A histidine sits amid the binding site of this HPt domain-containing protein from Flavihumibacter, with an acidic loop on one side and a hydrophobic patch on the other. Its partner here is a 72-residue helical minibinder.

Target: MPVMKTETFDFSAVFDSAYLLEVHDNDLNAIAEIFMTAHEQIINEIHLSKPFAERGDAESLRQRFHRIKPLWGFSGLHYWQQHVQVFEDFCCRKPDRENLKESYHRLIQQMEIGLNLLEMESNRLKNHLH

Starting binder: PPSIFAVLRRAFPEFDAAPVFEAYLGVRQVLRRASGEEASRRIAEVLRRFLRDQGASDDALVQRTVRAIRRA

The predicted pose of the binder on its target:
């Protein structure tokens, strides 16, 4: 039997560590895999969203980001989940193309910060498990 | 061995991560409250519900996935 790592991990304060540890029964490997999965899918959805932003297609943007909103929450990054929710609500108000693109770019800037934090935490967690 | 979440991602690669994660949480809840054959039956029910909610059905895949989860 391989030796299992049972040491605690000090999550960065931006992450909801109580939630992460509770829902995964302290399985840090599962948490690491969630971080990697969320990172990959959020990046992919950002790429897929770009044509809709250029066209001013608020409903398509809303649908794309609705798919990734829970991934922020599952990663314990509630701040970014809320930013996506605000953008979805904005899209529901049918903003004009220029206001939509401005709001979209602000959301992307926030998500890029969150993605960096997620990648850094994933690396810290993988290093801890090693 | 791979984590339960990794097992589910491998078993259901065509589905979005969020529904797969919700199924994973359901599996975790079963494992907290049941063991042995009862746990296997309840996990299968979680996975069948997940697939039904995604518009799919595949009992052979469900059974293979339950076995993989038990090995995890």
């Amino acid at each position: 039997m391989p030796v299992m790592k049972t040491e605690t991990f000090d999550f960065s304060a931006v992450f909801d560590s109580a939630y992460l540890l509770e829902v995964h029964d302290n399985d840090l490997n599962a948490i690491a895999e969630i971080f990697m999965t969320a990172h990959e899918q959020i990046i992919n959805e950002i790429h897929l969203s770009k044509p809709f932003a250029e066209r001013g297609d608020a409903e398509s943007l809303r649908q794309r980001f609705h798919r990734i909103k829970p991934l922020w929450g599952f990663s314990g990054l509630h701040y970014w989940q809320q930013h996506v929710q605000v953008f979805e609500d904005f899209c529901c108000r049918k903003p004009d193309r220029e206001n939509l693109k401005e709001s979209y770019h602000r959301l992307i800037q926030q998500m890029e910060i969150g993605l960096n934090l997620l990648e850094m935490e994933s690396n810290r967690l993988k290093n801890h498990l090693h | 061995p791979p984590s339960i979440f990794a097992v589910l991602r491998r078993a259901f690669p065509e589905f979005d991560a969020a529904p797969v994660f919700e199924a994973y949480l359901g599996v975790r809840q079963v494992l907290r409250r049941a063991s042995g054959e009862e746990a296997s039956r309840r996990i299968a029910e979680v996975l069948r519900r997940f697939l039904r909610d995604q518009g799919a059905s595949d009992d052979a895949l469900v059974q293979r996935t339950v076995r993989a989860i038990r090995r995890a």

Each design is compared with its parent, the best binder so far. All structures and outcomes are computer predictions, untested at the bench.

## Design 1: Ser3

Q: Binder Ser3 rests against target Ala30 and hydrogen-bonds to target Glu33. What does Ser3→Asp do?

A: The modelled interface deteriorates. Both contacts disappear, and the new carboxylate lies near Glu33, which probably repels it. Serine stays.

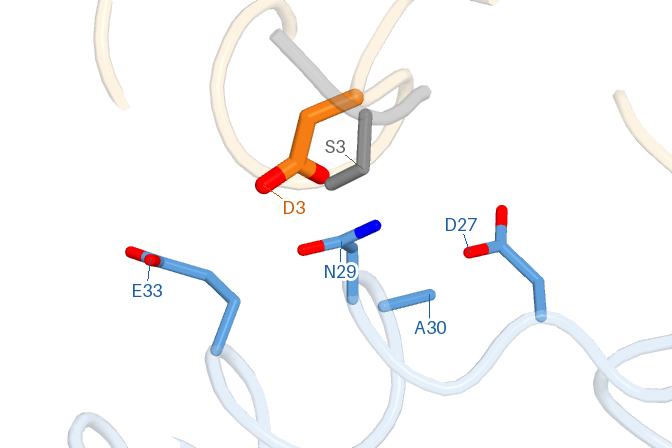
Ser3→Asp near target Ala30 and Glu33, with the old side chain gray, the new one orange and target residues blue. These views use one predicted model apiece and draw its polar contacts as dashes; the text goes by what most predictions agree on, which may be fewer bonds.

## Design 2: Phe5 and Tyr24

Q: Phe5, in the binder's first helix, lies against target Glu33, Ile34 and Thr37. Tyr24, in its second, touches and hydrogen-bonds to the target's histidine, His24. How do Phe5→Leu and Tyr24→Phe fare?

A: They score far below the parent, with no reliable binding pose. Losing the ring at position 5 or the hydroxyl at 24 could contribute, but the effects cannot be separated.

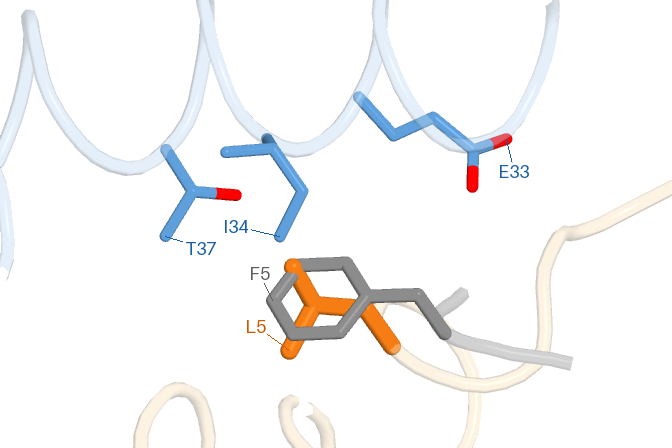
Phe5→Leu, overlaid on the parent's pose, beside target Glu33, Ile34 and Thr37.

## Design 3: Phe5 and Leu25

Q: Binder Leu25 grazes target Val23. What if Leu25→Ile accompanies Phe5→Arg, which replaces the ring on target Ile34?

A: Binding is predicted to weaken sharply, and the binder finds no dependable placement. Arginine may suit a nonpolar surface poorly, even with target Glu33 nearby, though either change could be responsible.

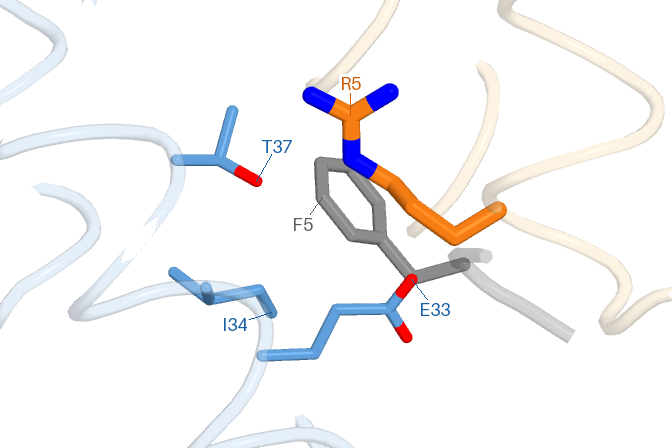
Phe5→Arg beside target Glu33, Ile34 and Thr37.

## Design 4: Phe5, Leu25 and Arg32

Q: Binder Arg32 forms a salt bridge with target Asp25 and hydrogen-bonds to the backbone of target Glu22 and Val23. What about Arg32→Tyr, with Phe5→Tyr and Leu25→Ile at the positions just tried?

A: This design greatly underperforms in silico, and its pose is uncertain. Tyrosine cannot replace arginine's charge, which is one possible cause.

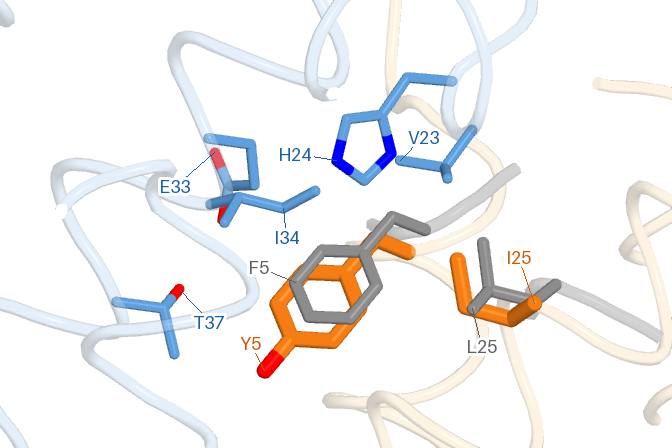
Phe5→Tyr and Leu25→Ile among target Val23, His24, Glu33, Ile34 and Thr37.

## Design 5: Ser35

Q: Ser35 lies in a binder loop without lasting target contact. Does Ser35→Asp matter?

A: The design scores about level with the parent, which is retained. Aspartate also stays clear of the target, presumably leaving its charge little to act on.

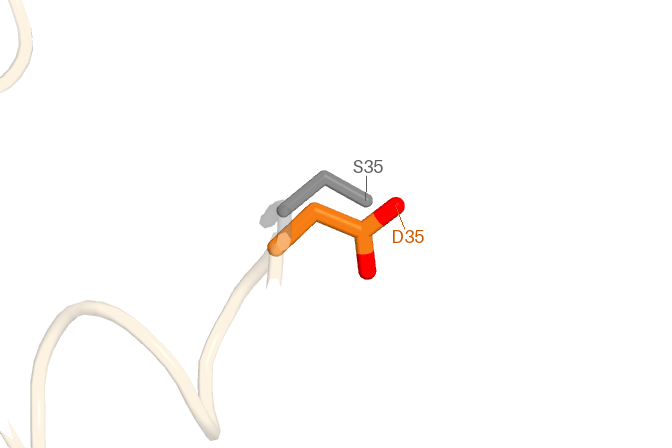
Ser35→Asp, with no target residue close enough to draw.

## Design 6: Phe21

Q: Phe21, in the binder's second helix, presses against target His24, Ile34 and Phe74. What follows from Phe21→Val?

A: The modelled interface improves, and this becomes the parent. Valine keeps Ile34 and Phe74 but leaves His24. Binder Ala17 and Ala18 now reach target Leu71, and binder Tyr24 meets target Ala30, although binder Ser3 loses its hydrogen bond. The smaller side chain may let the helix settle closer.

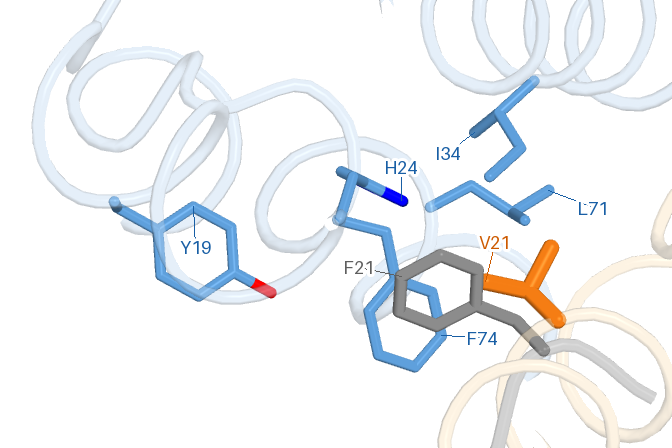
Phe21→Val among target His24, Ile34, Leu71 and Phe74.

## Design 7: Arg32

Q: Binder Arg32 still pairs with target Asp25 and bonds to the nearby target backbone. What does Arg32→Ala do alone?

A: It is predicted to weaken binding, so arginine stays. Alanine makes no persistent contact, suggesting that this acidic edge rewards a long, positive hydrogen-bond donor.

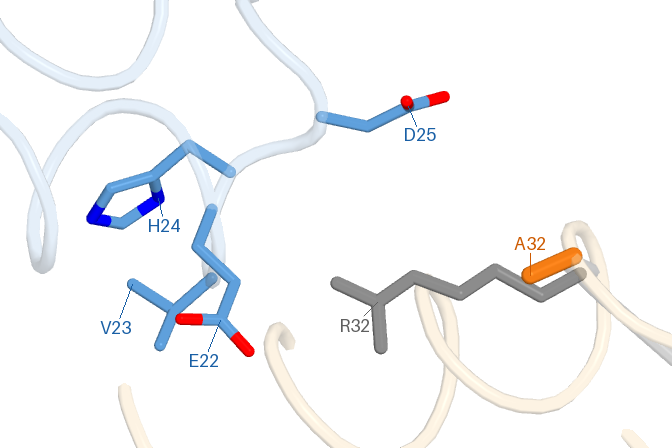
Arg32→Ala beside target Glu22, Val23, His24 and Asp25.

## Design 8: Arg42 and Ala72

Q: Neither Arg42, in the binder's third helix, nor its terminal Ala72 steadily touches the target. How do Arg42→Glu and Ala72→Leu compare?

A: The pair outperforms the parent in silico and is carried forward. Neither new residue engages the target. Binder Arg28 gains packing against target His24, but the contacts offer no direct explanation.

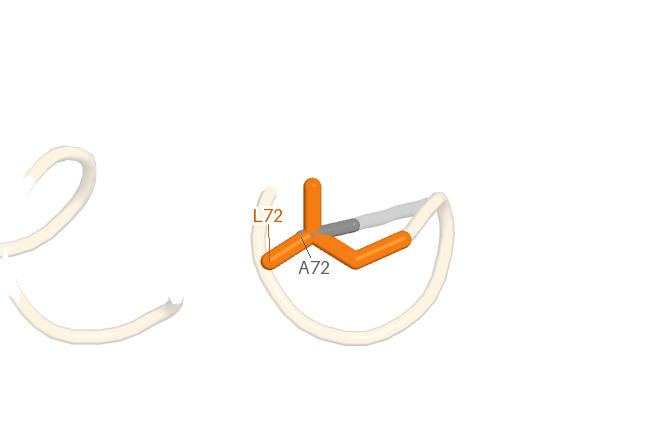
Ala72→Leu, with no target residue near enough to show.

## Design 9: Ser3, Tyr24 and Gly26

Q: In this parent, Ser3 contacts target Ala30 and Glu33, while binder Tyr24 contacts target His24, Ala30 and Ile34. Binder Gly26 has no regular partner. What comes of Ser3→Asn, Tyr24→Asp and Gly26→Ala?

A: Predicted binding is about unchanged, and the parent stands. Asparagine keeps only Ala30, while the other new residues have no stable contact. Tyrosine's interactions appear dispensable, unless the accompanying changes compensate.

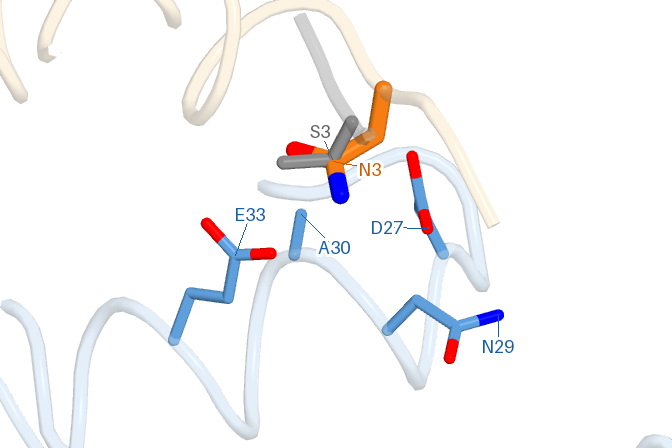
Ser3→Asn near target Asp27, Asn29, Ala30 and Glu33.

## Design 10: Ala6 and Ala18

Q: Binder Ala6 hydrogen-bonds through its backbone to target Glu33, and binder Ala18 sits against target Pro70 and Leu71. What happens with Ala6→Asn and Ala18→Met?

A: The design is predicted to bind far worse, and no convincing complex emerges. Methionine may be too large for the space beside Pro70, though asparagine could also unsettle the first helix.

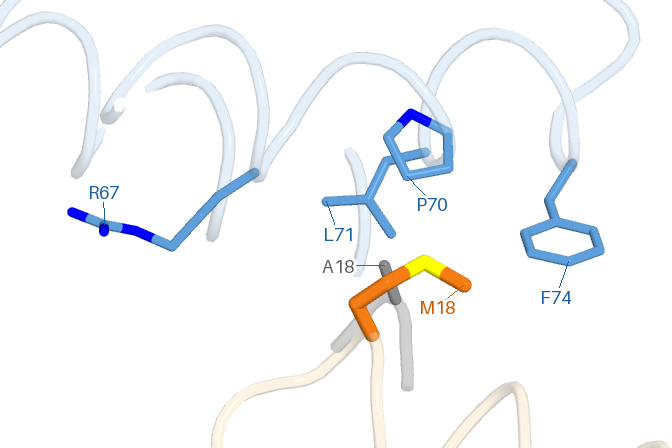
Ala18→Met beside target Arg67, Pro70, Leu71 and Phe74.

## Design 11: Phe5, Asp16 and Arg32

Q: Binder Asp16 and Arg32 form salt bridges with target Arg67 and Asp25, respectively, while binder Phe5 covers target Glu33, Ile34 and Thr37. What do Phe5→Leu, Asp16→Ser and Arg32→Ser bring?

A: The modelled interface deteriorates severely. Both bridges vanish, and leucine reaches only Glu33. Binder Ser3, Arg9 and Ala17 lose contacts too. Shortening several interface side chains probably has a cumulative cost.

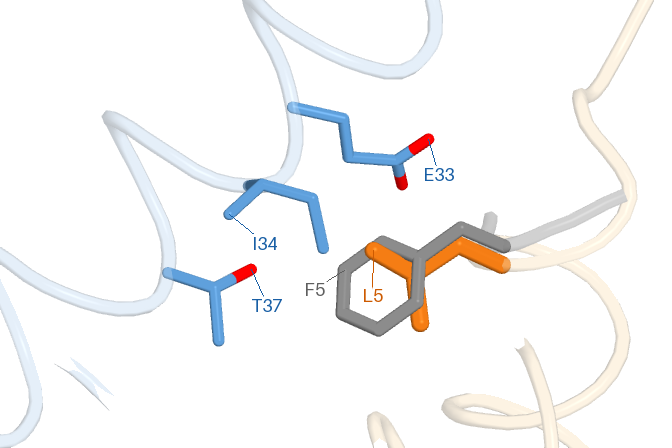
Phe5→Leu beside target Glu33, Ile34 and Thr37.

## Design 12: Ser3, Ala18 and Tyr24

Q: Binder Ser3, Ala18 and Tyr24 meet the target around Glu33, Pro70 and His24, respectively. How do Ser3→Lys, Ala18→Tyr and Tyr24→Gln fare?

A: They score far below the parent, without a trustworthy pose. Since positions 3 and 24 tolerate other changes in design 9, bulk at 18 is the leading suspect, though it is not tested alone.

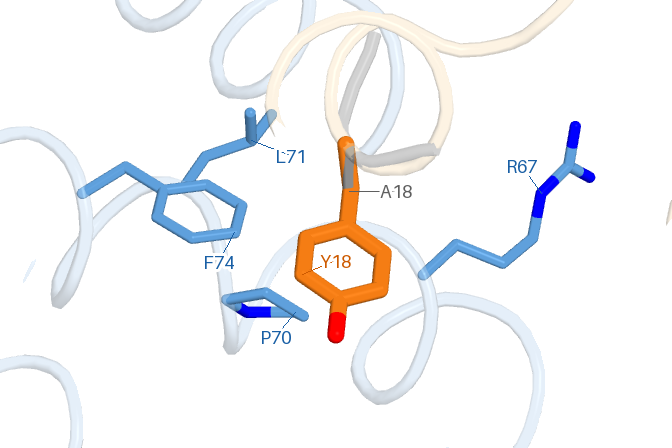
Ala18→Tyr, overlaid on the parent's pose, near target Pro70 and Leu71.

## Design 13: Pro2 and Ala6

Q: Binder Pro2 has no steady partner, and binder Ala6 offers its backbone to target Glu33. What is the effect of Pro2→Arg and Ala6→Gly?

A: Together they are predicted to strengthen binding, and both are kept. Arginine touches target Asn29, while glycine preserves the backbone bond. Positive charge near an acidic surface may help, as may a more adaptable backbone.

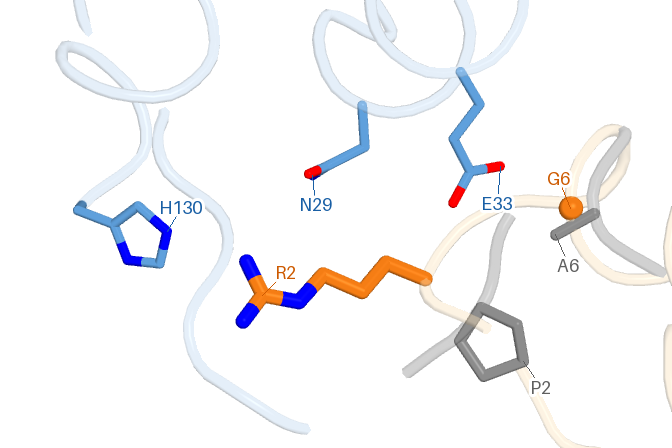
Ala6→Gly and Pro2→Arg with target Asn29, Glu33 and His130.

## Design 14: Phe5, Arg10 and Arg71

Q: Binder Phe5 still lies across target Glu33, Ile34 and Thr37, whereas binder Arg10 and Arg71 make no lasting contact. What about Phe5→Met, Arg10→Ser and Arg71→Ala?

A: This design scores above the parent and replaces it. Methionine retains Glu33 and Ile34, and the other new residues remain off the interface. Binder Ala17 trades its hydrogen bond to target Gln41 for packing, while binder Arg32 gains packing and Ser3 and Arg9 lose some. Flexible methionine may fit Ile34 better than branched leucine does, but the gain belongs to the whole set.

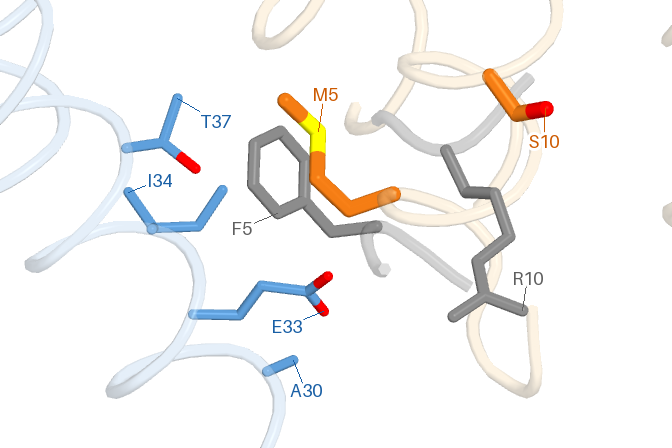
Phe5→Met and Arg10→Ser with target Ala30, Glu33, Ile34 and Thr37.

## Design 15: Tyr24 and Arg28

Q: Binder Tyr24 touches target His24 and Ile34. Binder Arg28 bonds to that histidine's backbone and forms salt bridges with target Asp25 and Asp27. What do Tyr24→Met and Arg28→Glu do?

A: Predicted binding is far worse, with no well-defined pose. Glutamate would face the acidic loop, making repulsion a likely cause, although the methionine may contribute.

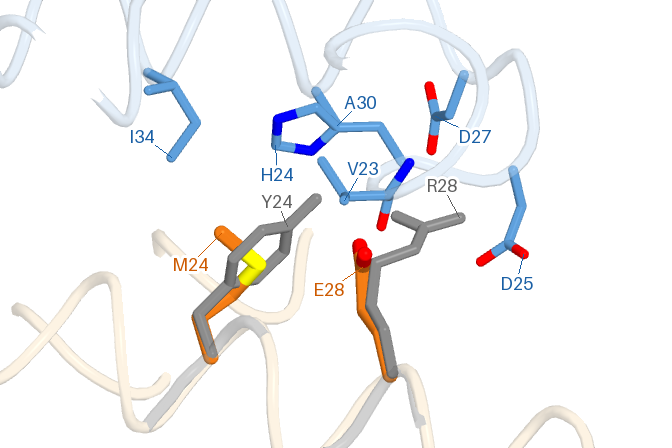
Arg28→Glu and Tyr24→Met, overlaid on the parent's pose, near target His24, Asp25 and Asp27.

## Design 16: Met5 and Val21

Q: Binder Met5 touches target Glu33 and Ile34, and binder Val21 touches target Ile34 and Phe74. What if Met5→Phe and Val21→Phe restore the original rings?

A: The design underperforms heavily in silico. The rings regain target Thr37 and His24, respectively, but binder Arg9 loses its bonds to target Thr37 and Glu40, and binder Ala17 leaves target Gln41. The added bulk may prop the helices away from the target, consistent with design 6.

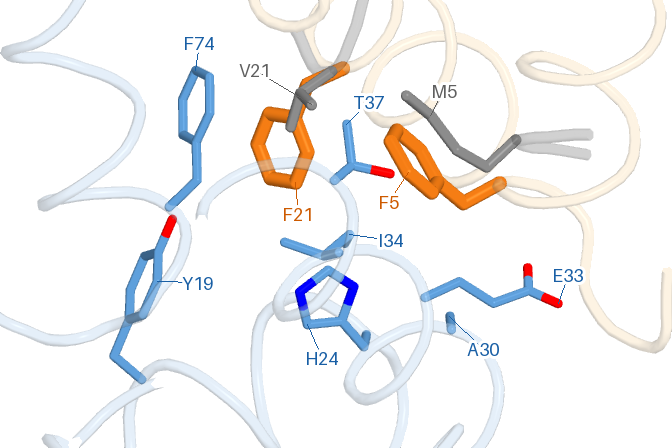
Val21→Phe and Met5→Phe among target His24, Ile34, Thr37 and Phe74.

## What the target wants

The overall best is design 14, predicted to bind far better than the start. It carries Pro2→Arg, Phe5→Met, Ala6→Gly, Arg10→Ser, Phe21→Val, Arg42→Glu, Arg71→Ala and Ala72→Leu.

Final binder: PRSIMGVLRSAFPEFDAAPVVEAYLGVRQVLRRASGEEASREIAEVLRRFLRDQGASDDALVQRTVRAIRAL

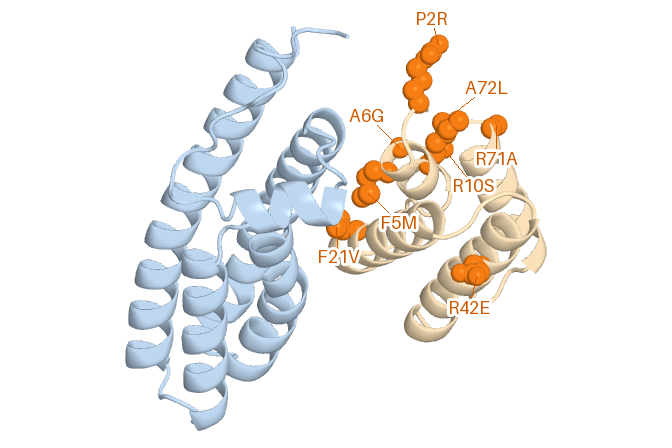
The final complex, with the target pale blue, the binder pale orange and side chains that differ from the start as orange spheres.

The predictions favor compact nonpolar side chains against target Ile34, Pro70, Leu71 and Phe74: valine at binder position 21, with alanines at 17 and 18. At position 5 they favor a hydrophobic residue that reaches Ile34, such as methionine.

Around this core, they favor complementary charges, with binder Arg28 and Arg32 at the target's acidic loop, binder Asp16 opposite target Arg67, and binder Arg9 opposite target Glu40. Binder Tyr24 seems more negotiable. The models argue against acidic residues at binder position 3 and probably 28, a short side chain at 32, and bulk at 21 and probably 18.